# Redesigning a nanobody against ADP-ribose pyrophosphatase

The target is ADP-ribose pyrophosphatase, in a sequence that may be one domain of it: MKSLEEKTIAKEQIFSGKVIDLYVEDVELPNGKASKREIVKHPGAVAVLAVTDEGKIIMVKQFRKPLERTIVEIPAGKLEKGEEPEYTALRELEEETGYTAKKLTKITAFYTSPGFADEIVHVFLAEELSVLEEKRELDEDEFVEVMEVTLEDALKLVESREVYDAKTAYAIQYLQLKEALQAQK

The starting nanobody, with residues numbered sequentially along the chain: QVQLQESGGGSVQAGGSLKLSCAASGRTSGIHSYGWFRQAPGQDREFVATIYIGGLGLYADSVKGRFTISRDNAKNTGYLQMNSLKPEDTAVYYCAAAFKPTGRDLEKWDYWGQGTQVTVSS

Predicted complex (target, then binder):
Amino acid sequence: MKSLEEKTIAKEQIFSGKVIDLYVEDVELPNGKASKREIVKHPGAVAVLAVTDEGKIIMVKQFRKPLERTIVEIPAGKLEKGEEPEYTALRELEEETGYTAKKLTKITAFYTSPGFADEIVHVFLAEELSVLEEKRELDEDEFVEVMEVTLEDALKLVESREVYDAKTAYAIQYLQLKEALQAQK
Amino acid sequence: QVQLQESGGGSVQAGGSLKLSCAASGRTSGIHSYGWFRQAPGQDREFVATIYIGGLGLYADSVKGRFTISRDNAKNTGYLQMNSLKPEDTAVYYCAAAFKPTGRDLEKWDYWGQGTQVTVSS
Repeated sequence: MKSLEEKTIAKEQIFSGKVIDLYVEDVELPNGKASKREIVKHPGAVAVLAVTDEGKIIMVKQFRKPLERTIVEIPAGKLEKGEEPEYTALRELEEETGYTAKKLTKITAFYTSPGFADEIVHVFLAEELSVLEEKRELDEDEFVEVMEVTLEDALKLVESREVYDAKTAYAIQYLQLKEALQAQK
Repeated sequence: QVQLQESGGGSVQAGGSLKLSCAASGRTSGIHSYGWFRQAPGQDREFVATIYIGGLGLYADSVKGRFTISRDNAKNTGYLQMNSLKPEDTAVYYCAAAFKPTGRDLEKWDYWGQGTQVTVSS
């Protein structure tokens, strides 16, 4: 039993869009008082740390309208209704980069902004990459630039804030740790 | 425009092995995924495994560790190696193919074979 639960008293949908739904809920706090919560519902996403046999990371450079800037990220995309995260991970890697993978390992999943949104990002490691002969088409409103960078250079991109989102920073540190632990064996 | 022909089915004692093949013919360029499904009498068709164009395989929990899906892109053929077979593996096994990455959802596969019987006796 969770003593911290906030029970929904009333729920109003403010917006229903292609990507998100926005609600305002009246809730009963644990102390019995009422409050309001602004809540974003999101279908979830996947992100792919794709590493070549030479140890390079496949990244994409993409303008992010909410940030009004271009950042460097690992390939990522929204889950479609009913999709398994593994299927989405492979599809997004293929669509954004033209690479496919023989090996896909789930690293983790996390909520990105649990204070107001239920967006979850599933992060995968993709290895044994190969280039697709027939490149898959991006969505008509997606424009990305593909990069191959060393782990060392990826860390510099974090320092320069060219990498500036959580999933990409996490994935780079994950790879750094994985390689450090394997080197100790 | 793609035809799938399964082979390799048959009868085997529990603990035995079989290898199924799925030969694709016709307009096979661009086949992304091969899948295997099975249907026991009185049950719905259930997912067994899929293999993507790059060689990544995904498996149902009930077969993980016992079955291995593979493909030969030059021969346009998918394979299912079935080891440590159990009586509950008895079913008609169907091959499927799709032009997009496709997994457990039956309705998303583009082409289906006619099936091959696998019988595992105790």

All structures and binding outcomes here are computed by a model; none has been measured in a laboratory.

## Round 1: H32N/I53T

What happens when the nanobody's His32, in CDR1, becomes Asn and its Ile53, in CDR2, becomes Thr? The pair is predicted to bind more weakly than the starting design, which serves as the baseline and stays so. In the baseline, His32 hydrogen-bonds to the target's Glu94 and packs against it, while Ile53 only grazes Glu94, Thr100 and Leu132. The variant has no reliably modelled placement, so its new contacts are unknown. Asn is smaller than His and may cover Glu94 less well, but the two replacements are not separated.

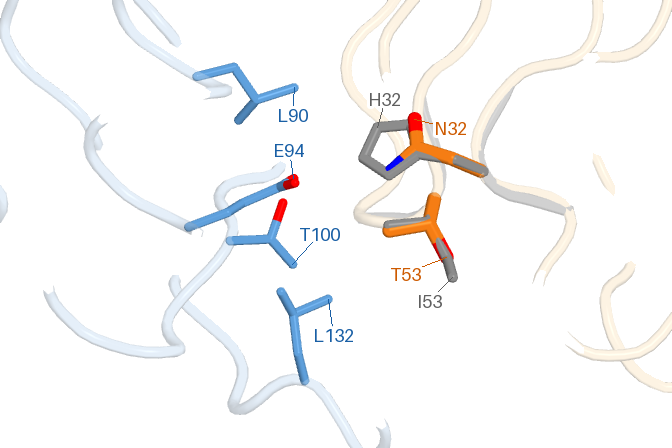
Close-up of H32N/I53T laid onto the earlier design's pose, with old side chains gray, new ones orange and the target's Leu90, Glu94, Thr100 and Leu132 blue. Throughout, dashed lines are the polar contacts of just the one model drawn; the description keeps to bonds found in a majority of the models.

## Round 2: L58I/F99L

Can Leu58 in CDR2 become Ile while Phe99 in CDR3 becomes Leu? The prediction puts this variant about level with the baseline, which is kept. Leu58 packs against the target's Glu86, and Ile58 makes only a marginal contact there. Residue 99 skims the target's Arg136 both before and after. Both replacements keep a nonpolar side chain, which may be why so little changes.

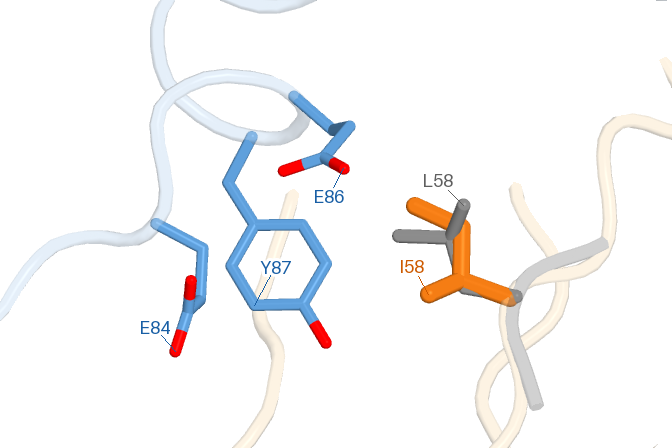
Close-up of L58I, with the target's Glu84, Glu86 and Tyr87 drawn.

## Round 3: Y52W/L56F

Is there room for larger aromatic rings in CDR2, with Tyr52 changed to Trp and Leu56 to Phe? This pair comes out behind in the prediction, and the baseline stands. Tyr52 normally packs against the target's Leu90, and Leu56 against Lys102 and Leu104. The model gives no trustworthy pose for the variant, so how the new rings sit cannot be read. Both side chains are bulkier than those they replace, and crowding is a reasonable suspicion, though either one could be responsible.

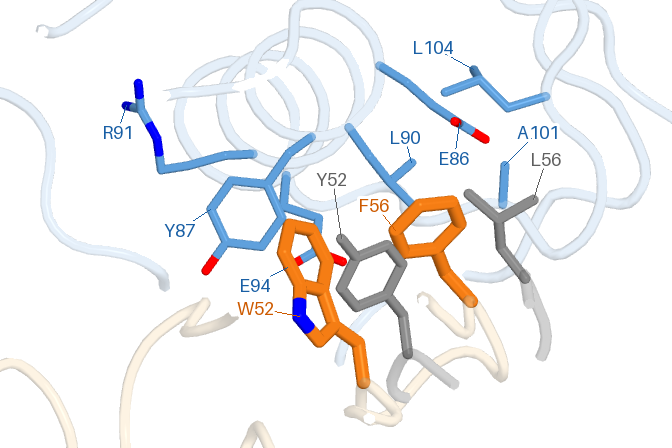
Close-up of Y52W/L56F, with the target's Glu86, Tyr87, Leu90, Arg91, Glu94, Ala101 and Leu104 drawn.

## Round 4: G55Y/P101Y

What do two new tyrosines do, one replacing Gly55 in CDR2 and the other Pro101 in CDR3? They are predicted to impair binding, so the baseline is unchanged. Gly55 lightly touches the target's Ala101 and Lys102. Pro101 does more: its backbone hydrogen-bonds to Tyr87, and it packs against Tyr87, Arg91 and Arg136. The variant's placement is too uncertain to show which of these contacts survive. A large side chain where Gly had none may not fit, but the pair leaves that unproven.

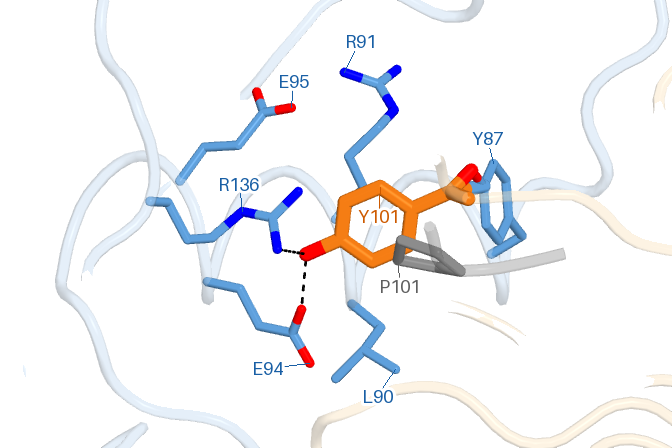
Close-up of P101Y, with the target's Tyr87, Leu90, Arg91, Glu94, Glu95 and Arg136 drawn.

## Round 5: G30D/F99L

Does a negative charge help at the edge of CDR1, where Gly30 becomes Asp, with Phe99 in CDR3 again changed to Leu? Binding is expected to be about the same, and the baseline carries on. Gly30 has only a slight contact with the target's Glu134, and Phe99 a slight one with Arg136. Neither new residue keeps a steady contact with the target. With so little contact at stake, a small effect is unsurprising.

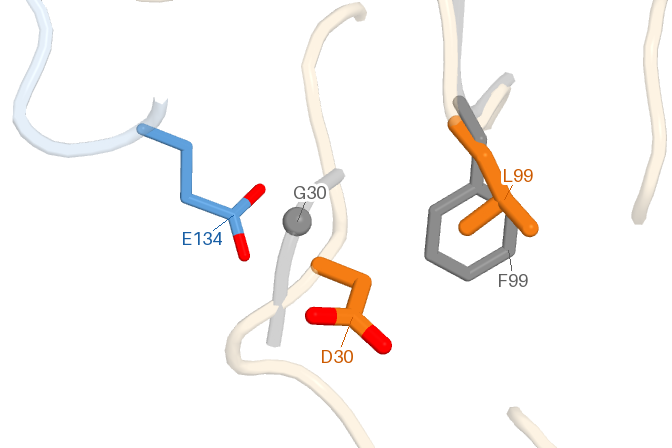
Close-up of G30D/F99L, with the target's Glu134 drawn.

## Round 6: P101L/T102P

What if the proline in CDR3 shifts along by one, with Pro101 becoming Leu and Thr102 becoming Pro? This variant is predicted to bind far more tightly, and it becomes the new baseline. Leu101 gives up the backbone hydrogen bond to the target's Tyr87 and the contact with Arg136, but it still packs against Tyr87 and Arg91 and now reaches Leu90 as well. Residue 102 touches Tyr87 only lightly in both designs. Nonpolar contact between Leu101 and Leu90 may contribute, yet the listed contacts hardly account for so large a gain, and the two replacements are untested apart.

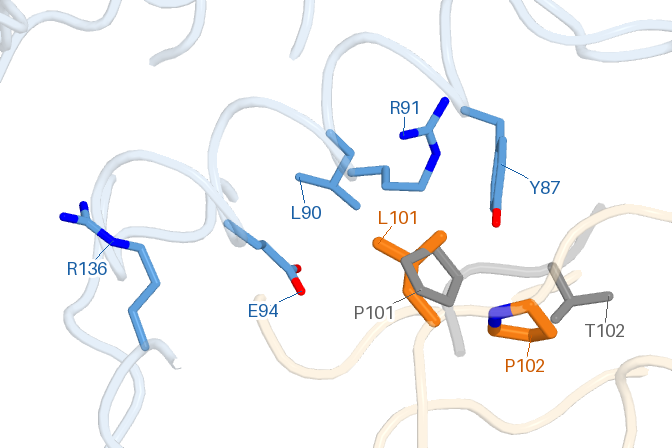
Close-up of P101L/T102P, with the target's Tyr87, Leu90, Arg91, Glu94 and Arg136 drawn.

## Round 7: G54L/L58I

Can CDR2 carry an extra nonpolar side chain, with Gly54 becoming Leu alongside Leu58 to Ile? The pair is expected to hurt binding badly, and the round 6 design remains the baseline. Gly54 sits lightly against the target's Thr100, Ala101, Lys102 and Ser130, while Leu58 packs against Glu86. No dependable pose emerges for the variant. Since L58I made little difference in round 2, the added bulk at position 54 is the likelier problem, though that earlier test used a different baseline.

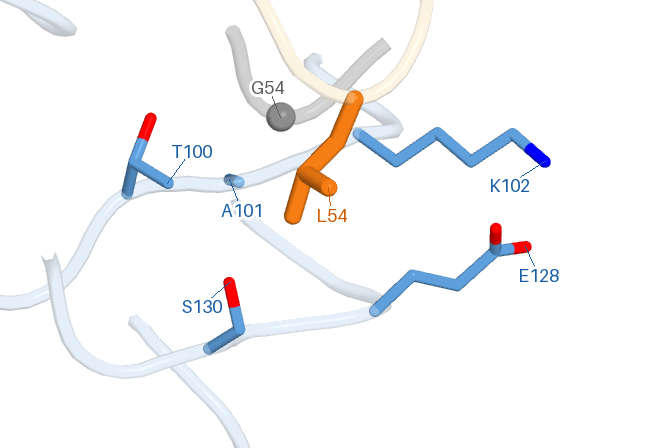
Close-up of G54L, with the target's Thr100, Ala101, Lys102, Glu128 and Ser130 drawn.

## Round 8: G55R/L56V

How does CDR2 respond when Gly55 becomes Arg and its neighbor Leu56 becomes Val? The variant is predicted to be a far weaker binder, so the baseline holds. Gly55 just brushes the target's Lys102, whereas Leu56 packs against Leu90, Lys102 and Leu104. The modelled pose is not secure enough to reveal the replacement contacts. Arg brings a positive charge toward the positively charged Lys102, which may be unfavorable, but the shorter Val could also cost contact.

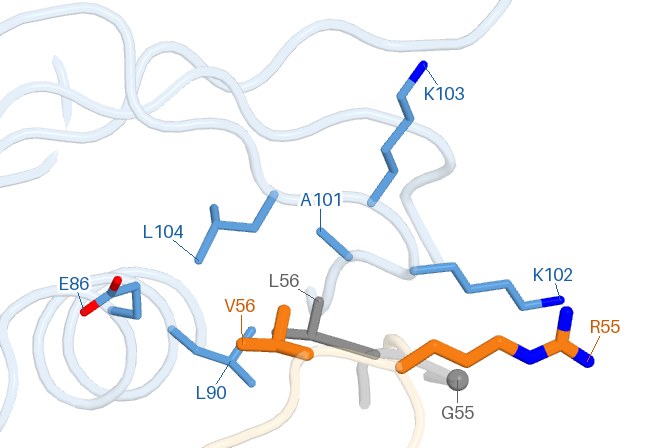
Close-up of G55R/L56V, with the target's Glu86, Leu90, Ala101, Lys102, Lys103 and Leu104 drawn.

## Round 9: G55D/L101I

Would the opposite charge suit position 55, with Gly55 becoming Asp while Leu101 in CDR3 becomes Ile? Far weaker binding is predicted, and the baseline is retained. Gly55 again lies close to the target's Lys102, and Leu101 packs against Tyr87, Leu90 and Arg91. A negative charge near Lys102 might look attractive, but the variant has no credible pose, and the contacts do not explain the loss. Nor do they show which replacement causes it.

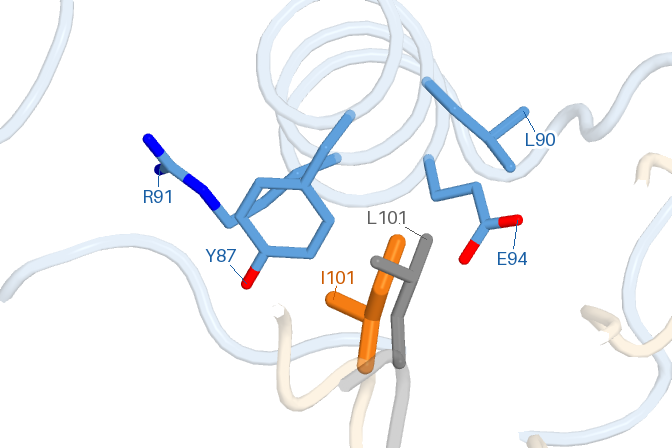
Close-up of L101I, with the target's Tyr87, Leu90, Arg91 and Glu94 drawn.

## Round 10: L56D/L101K

What if two leucines at the interface become charged, Leu56 in CDR2 turning to Asp and Leu101 in CDR3 to Lys? The prediction falls far behind the baseline, which does not change. Leu56 packs against the target's Leu90, Lys102 and Leu104, and Leu101 against Tyr87, Leu90 and Arg91. The variant's own contacts cannot be read with confidence. Charged side chains are poor partners for the nonpolar Leu90, a plausible reason for the drop, although the pair does not divide the blame.

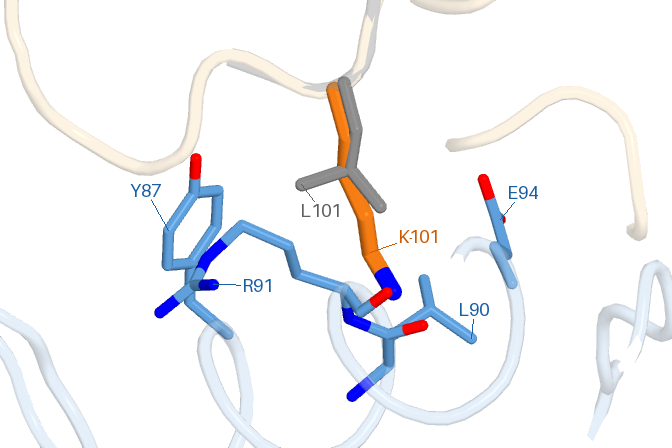
Close-up of L101K laid onto the earlier design's pose, with the target's Tyr87, Leu90, Arg91 and Glu94 drawn.

## Round 11: Y52S/L101Y

Can an aromatic ring move from one loop to the other, with Tyr52 in CDR2 becoming Ser and Leu101 in CDR3 becoming Tyr? The computed result is roughly a tie, and the baseline is not replaced. Tyr52's packing against the target's Leu90 shrinks to slight contacts from Ser52 with Leu90 and Ala101. Tyr101 keeps the packing on Tyr87 and Leu90 but loses Arg91. Its large aromatic side chain may make up for the small Ser, though only the combined effect is known.

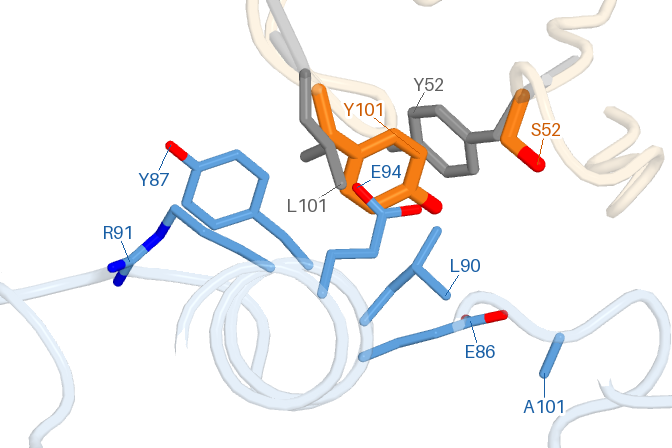
Close-up of Y52S/L101Y, with the target's Glu86, Tyr87, Leu90, Arg91, Glu94 and Ala101 drawn.

## Round 12: L101V/R104K

How much do shape and charge matter in CDR3 when Leu101 becomes Val and Arg104 becomes Lys? Predicted binding barely moves, and the baseline stays in place. Val101 packs only against the target's Arg91, losing Tyr87 and Leu90. Arg104 packs against Glu84; Lys104 forms a salt bridge with that residue and also packs against Tyr87, which the binder's Tyr52 now contacts too. The retained positive charge opposite Glu84 may help offset what Val gives up.

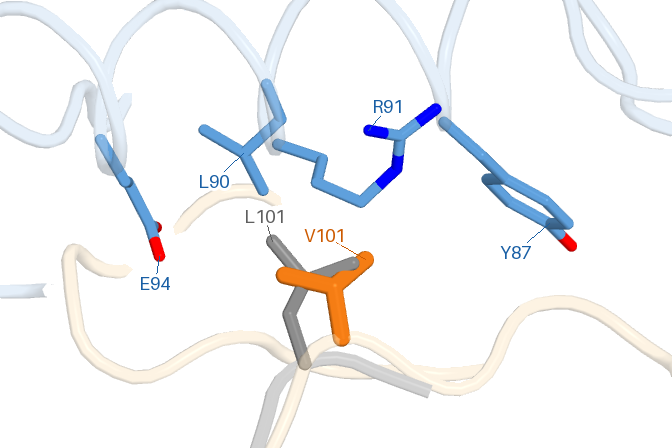
Close-up of L101V, with the target's Tyr87, Leu90, Arg91 and Glu94 drawn.

## Round 13: Y52F/G103Y

What follows when Tyr52 in CDR2 loses its hydroxyl to become Phe, and Gly103 in CDR3 gains a whole side chain as Tyr? The variant is predicted to bind more tightly, and it takes over as the baseline. Phe52 keeps its packing on the target's Leu90 and adds Tyr87. Gly103 merely skimmed Tyr87, but Tyr103 packs against Glu83 and Tyr87, and its side chain hydrogen-bonds to the backbone of Glu84. The backbone of Pro102 also gains a hydrogen bond to Tyr87. Tyr103 offers both an aromatic surface and a polar group, which may explain part of the gain; Phe52's share is not isolated.

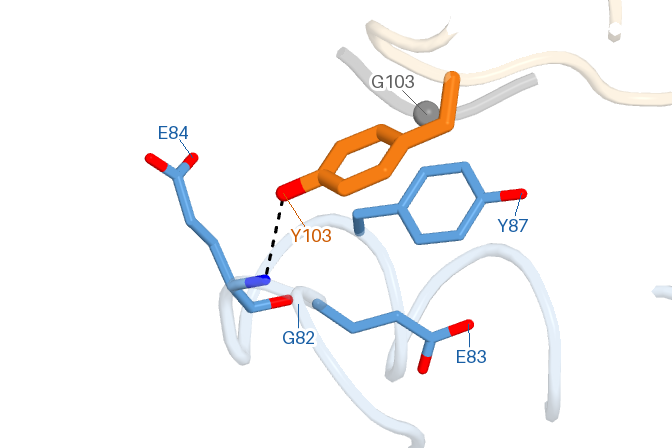
Close-up of G103Y, with the target's Gly82, Glu83, Glu84 and Tyr87 drawn.

## Round 14: G55R/R104S

Can a positive charge be moved, with Gly55 in CDR2 becoming Arg and Arg104 in CDR3 becoming Ser? This is expected to hurt binding severely, leaving the round 13 design as the baseline. Arg55 packs against the target's Lys102, but Ser104 has no lasting contact, so the salt bridge with Glu84 disappears. The hydrogen bonds from Pro102 to Tyr87 and from Tyr103 to Glu84 vanish too. Losing the charge opposite Glu84 is a plausible cost, but Arg55 may share the blame.

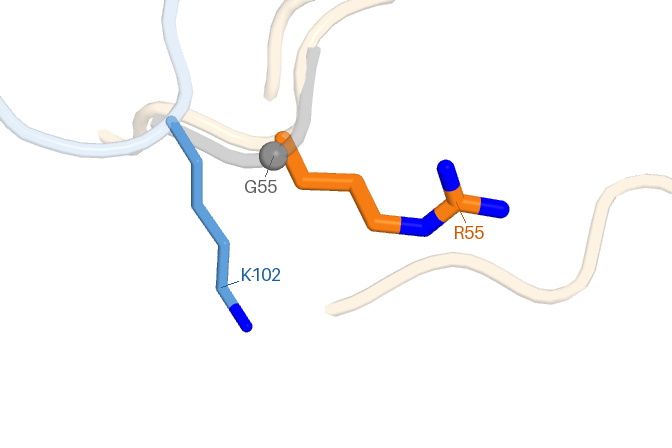
Close-up of G55R, with the target's Lys102 drawn.

## Round 15: L56S/P102V

Could a polar residue serve at position 56, with Leu56 becoming Ser while Pro102 in CDR3 becomes Val? The prediction is far worse, and the baseline survives. Ser56 gains hydrogen bonds to the backbones of the target's Ala101 and Lys102 and packs on Lys102, but the contacts with Leu90 and Leu104 go. Val102 only grazes Tyr87, without the backbone hydrogen bond. Phe52 no longer packs on Tyr87, and Tyr103 swaps its hydrogen bond to Glu84 for packing. Ser probably cannot replace Leu's nonpolar contact, though Val102 may also contribute.

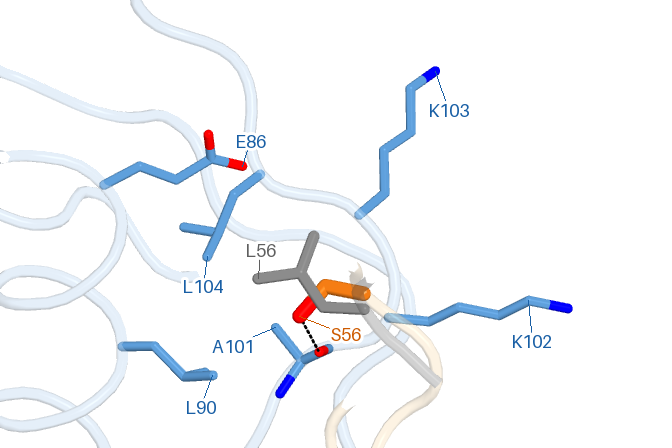
Close-up of L56S, with the target's Glu86, Leu90, Ala101, Lys102, Lys103 and Leu104 drawn.

## The final design

The overall best is the round 13 design, which carries P101L/T102P and Y52F/G103Y and is predicted to bind far more tightly than the start, with moderate confidence in its interface: QVQLQESGGGSVQAGGSLKLSCAASGRTSGIHSYGWFRQAPGQDREFVATIFIGGLGLYADSVKGRFTISRDNAKNTGYLQMNSLKPEDTAVYYCAAAFKLPYRDLEKWDYWGQGTQVTVSS

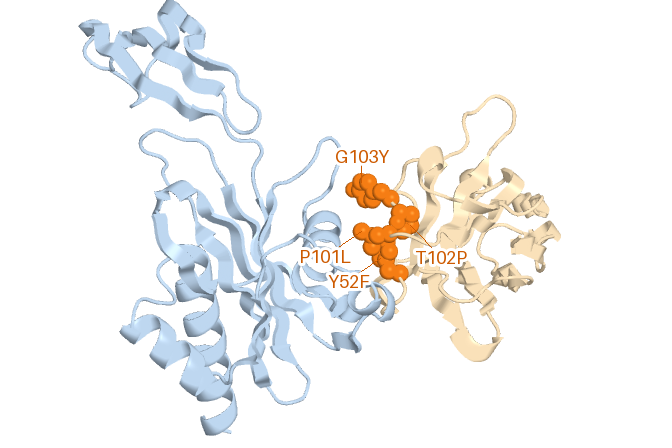
The whole final complex, with the target pale blue, the binder pale orange and the side chains that differ from the start shown as orange spheres.

## What this target wants from a binder

The predictions favor a nonpolar patch on the binder facing the target's Tyr87, Leu90 and Leu104, bordered by groups that answer its glutamates. In CDR2, Leu56 is the side chain to keep: Phe, Val, Asp and Ser all appear in losing pairs, though never alone. Position 52 suits Phe or Tyr; Ser is tolerated in one pairing, while Trp appears only in a losing one. Leu58 can probably become Ile at little cost.

In CDR3, position 101 favors a nonpolar or aromatic side chain. Leu belongs to the best design, and Val and Tyr each hold level in one pairing; Lys and Ile occur only in losing pairs, where the partner may be at fault. Pro102 and Tyr103 are worth keeping for their modelled hydrogen bonds to Tyr87 and Glu84. Position 104 calls for a positive charge facing Glu84, as Arg or Lys. In CDR1, His32 is best left to meet Glu94.

The clearest caution concerns the glycines of CDR2. Every pair that gives position 55 a side chain, whether Tyr, Arg or Asp, is predicted to lose, as does the one pair that puts Leu at 54. Because each was tested with a partner, this is a strong hint rather than proof. Positions 30 and 99, with their marginal contacts, appear to matter little.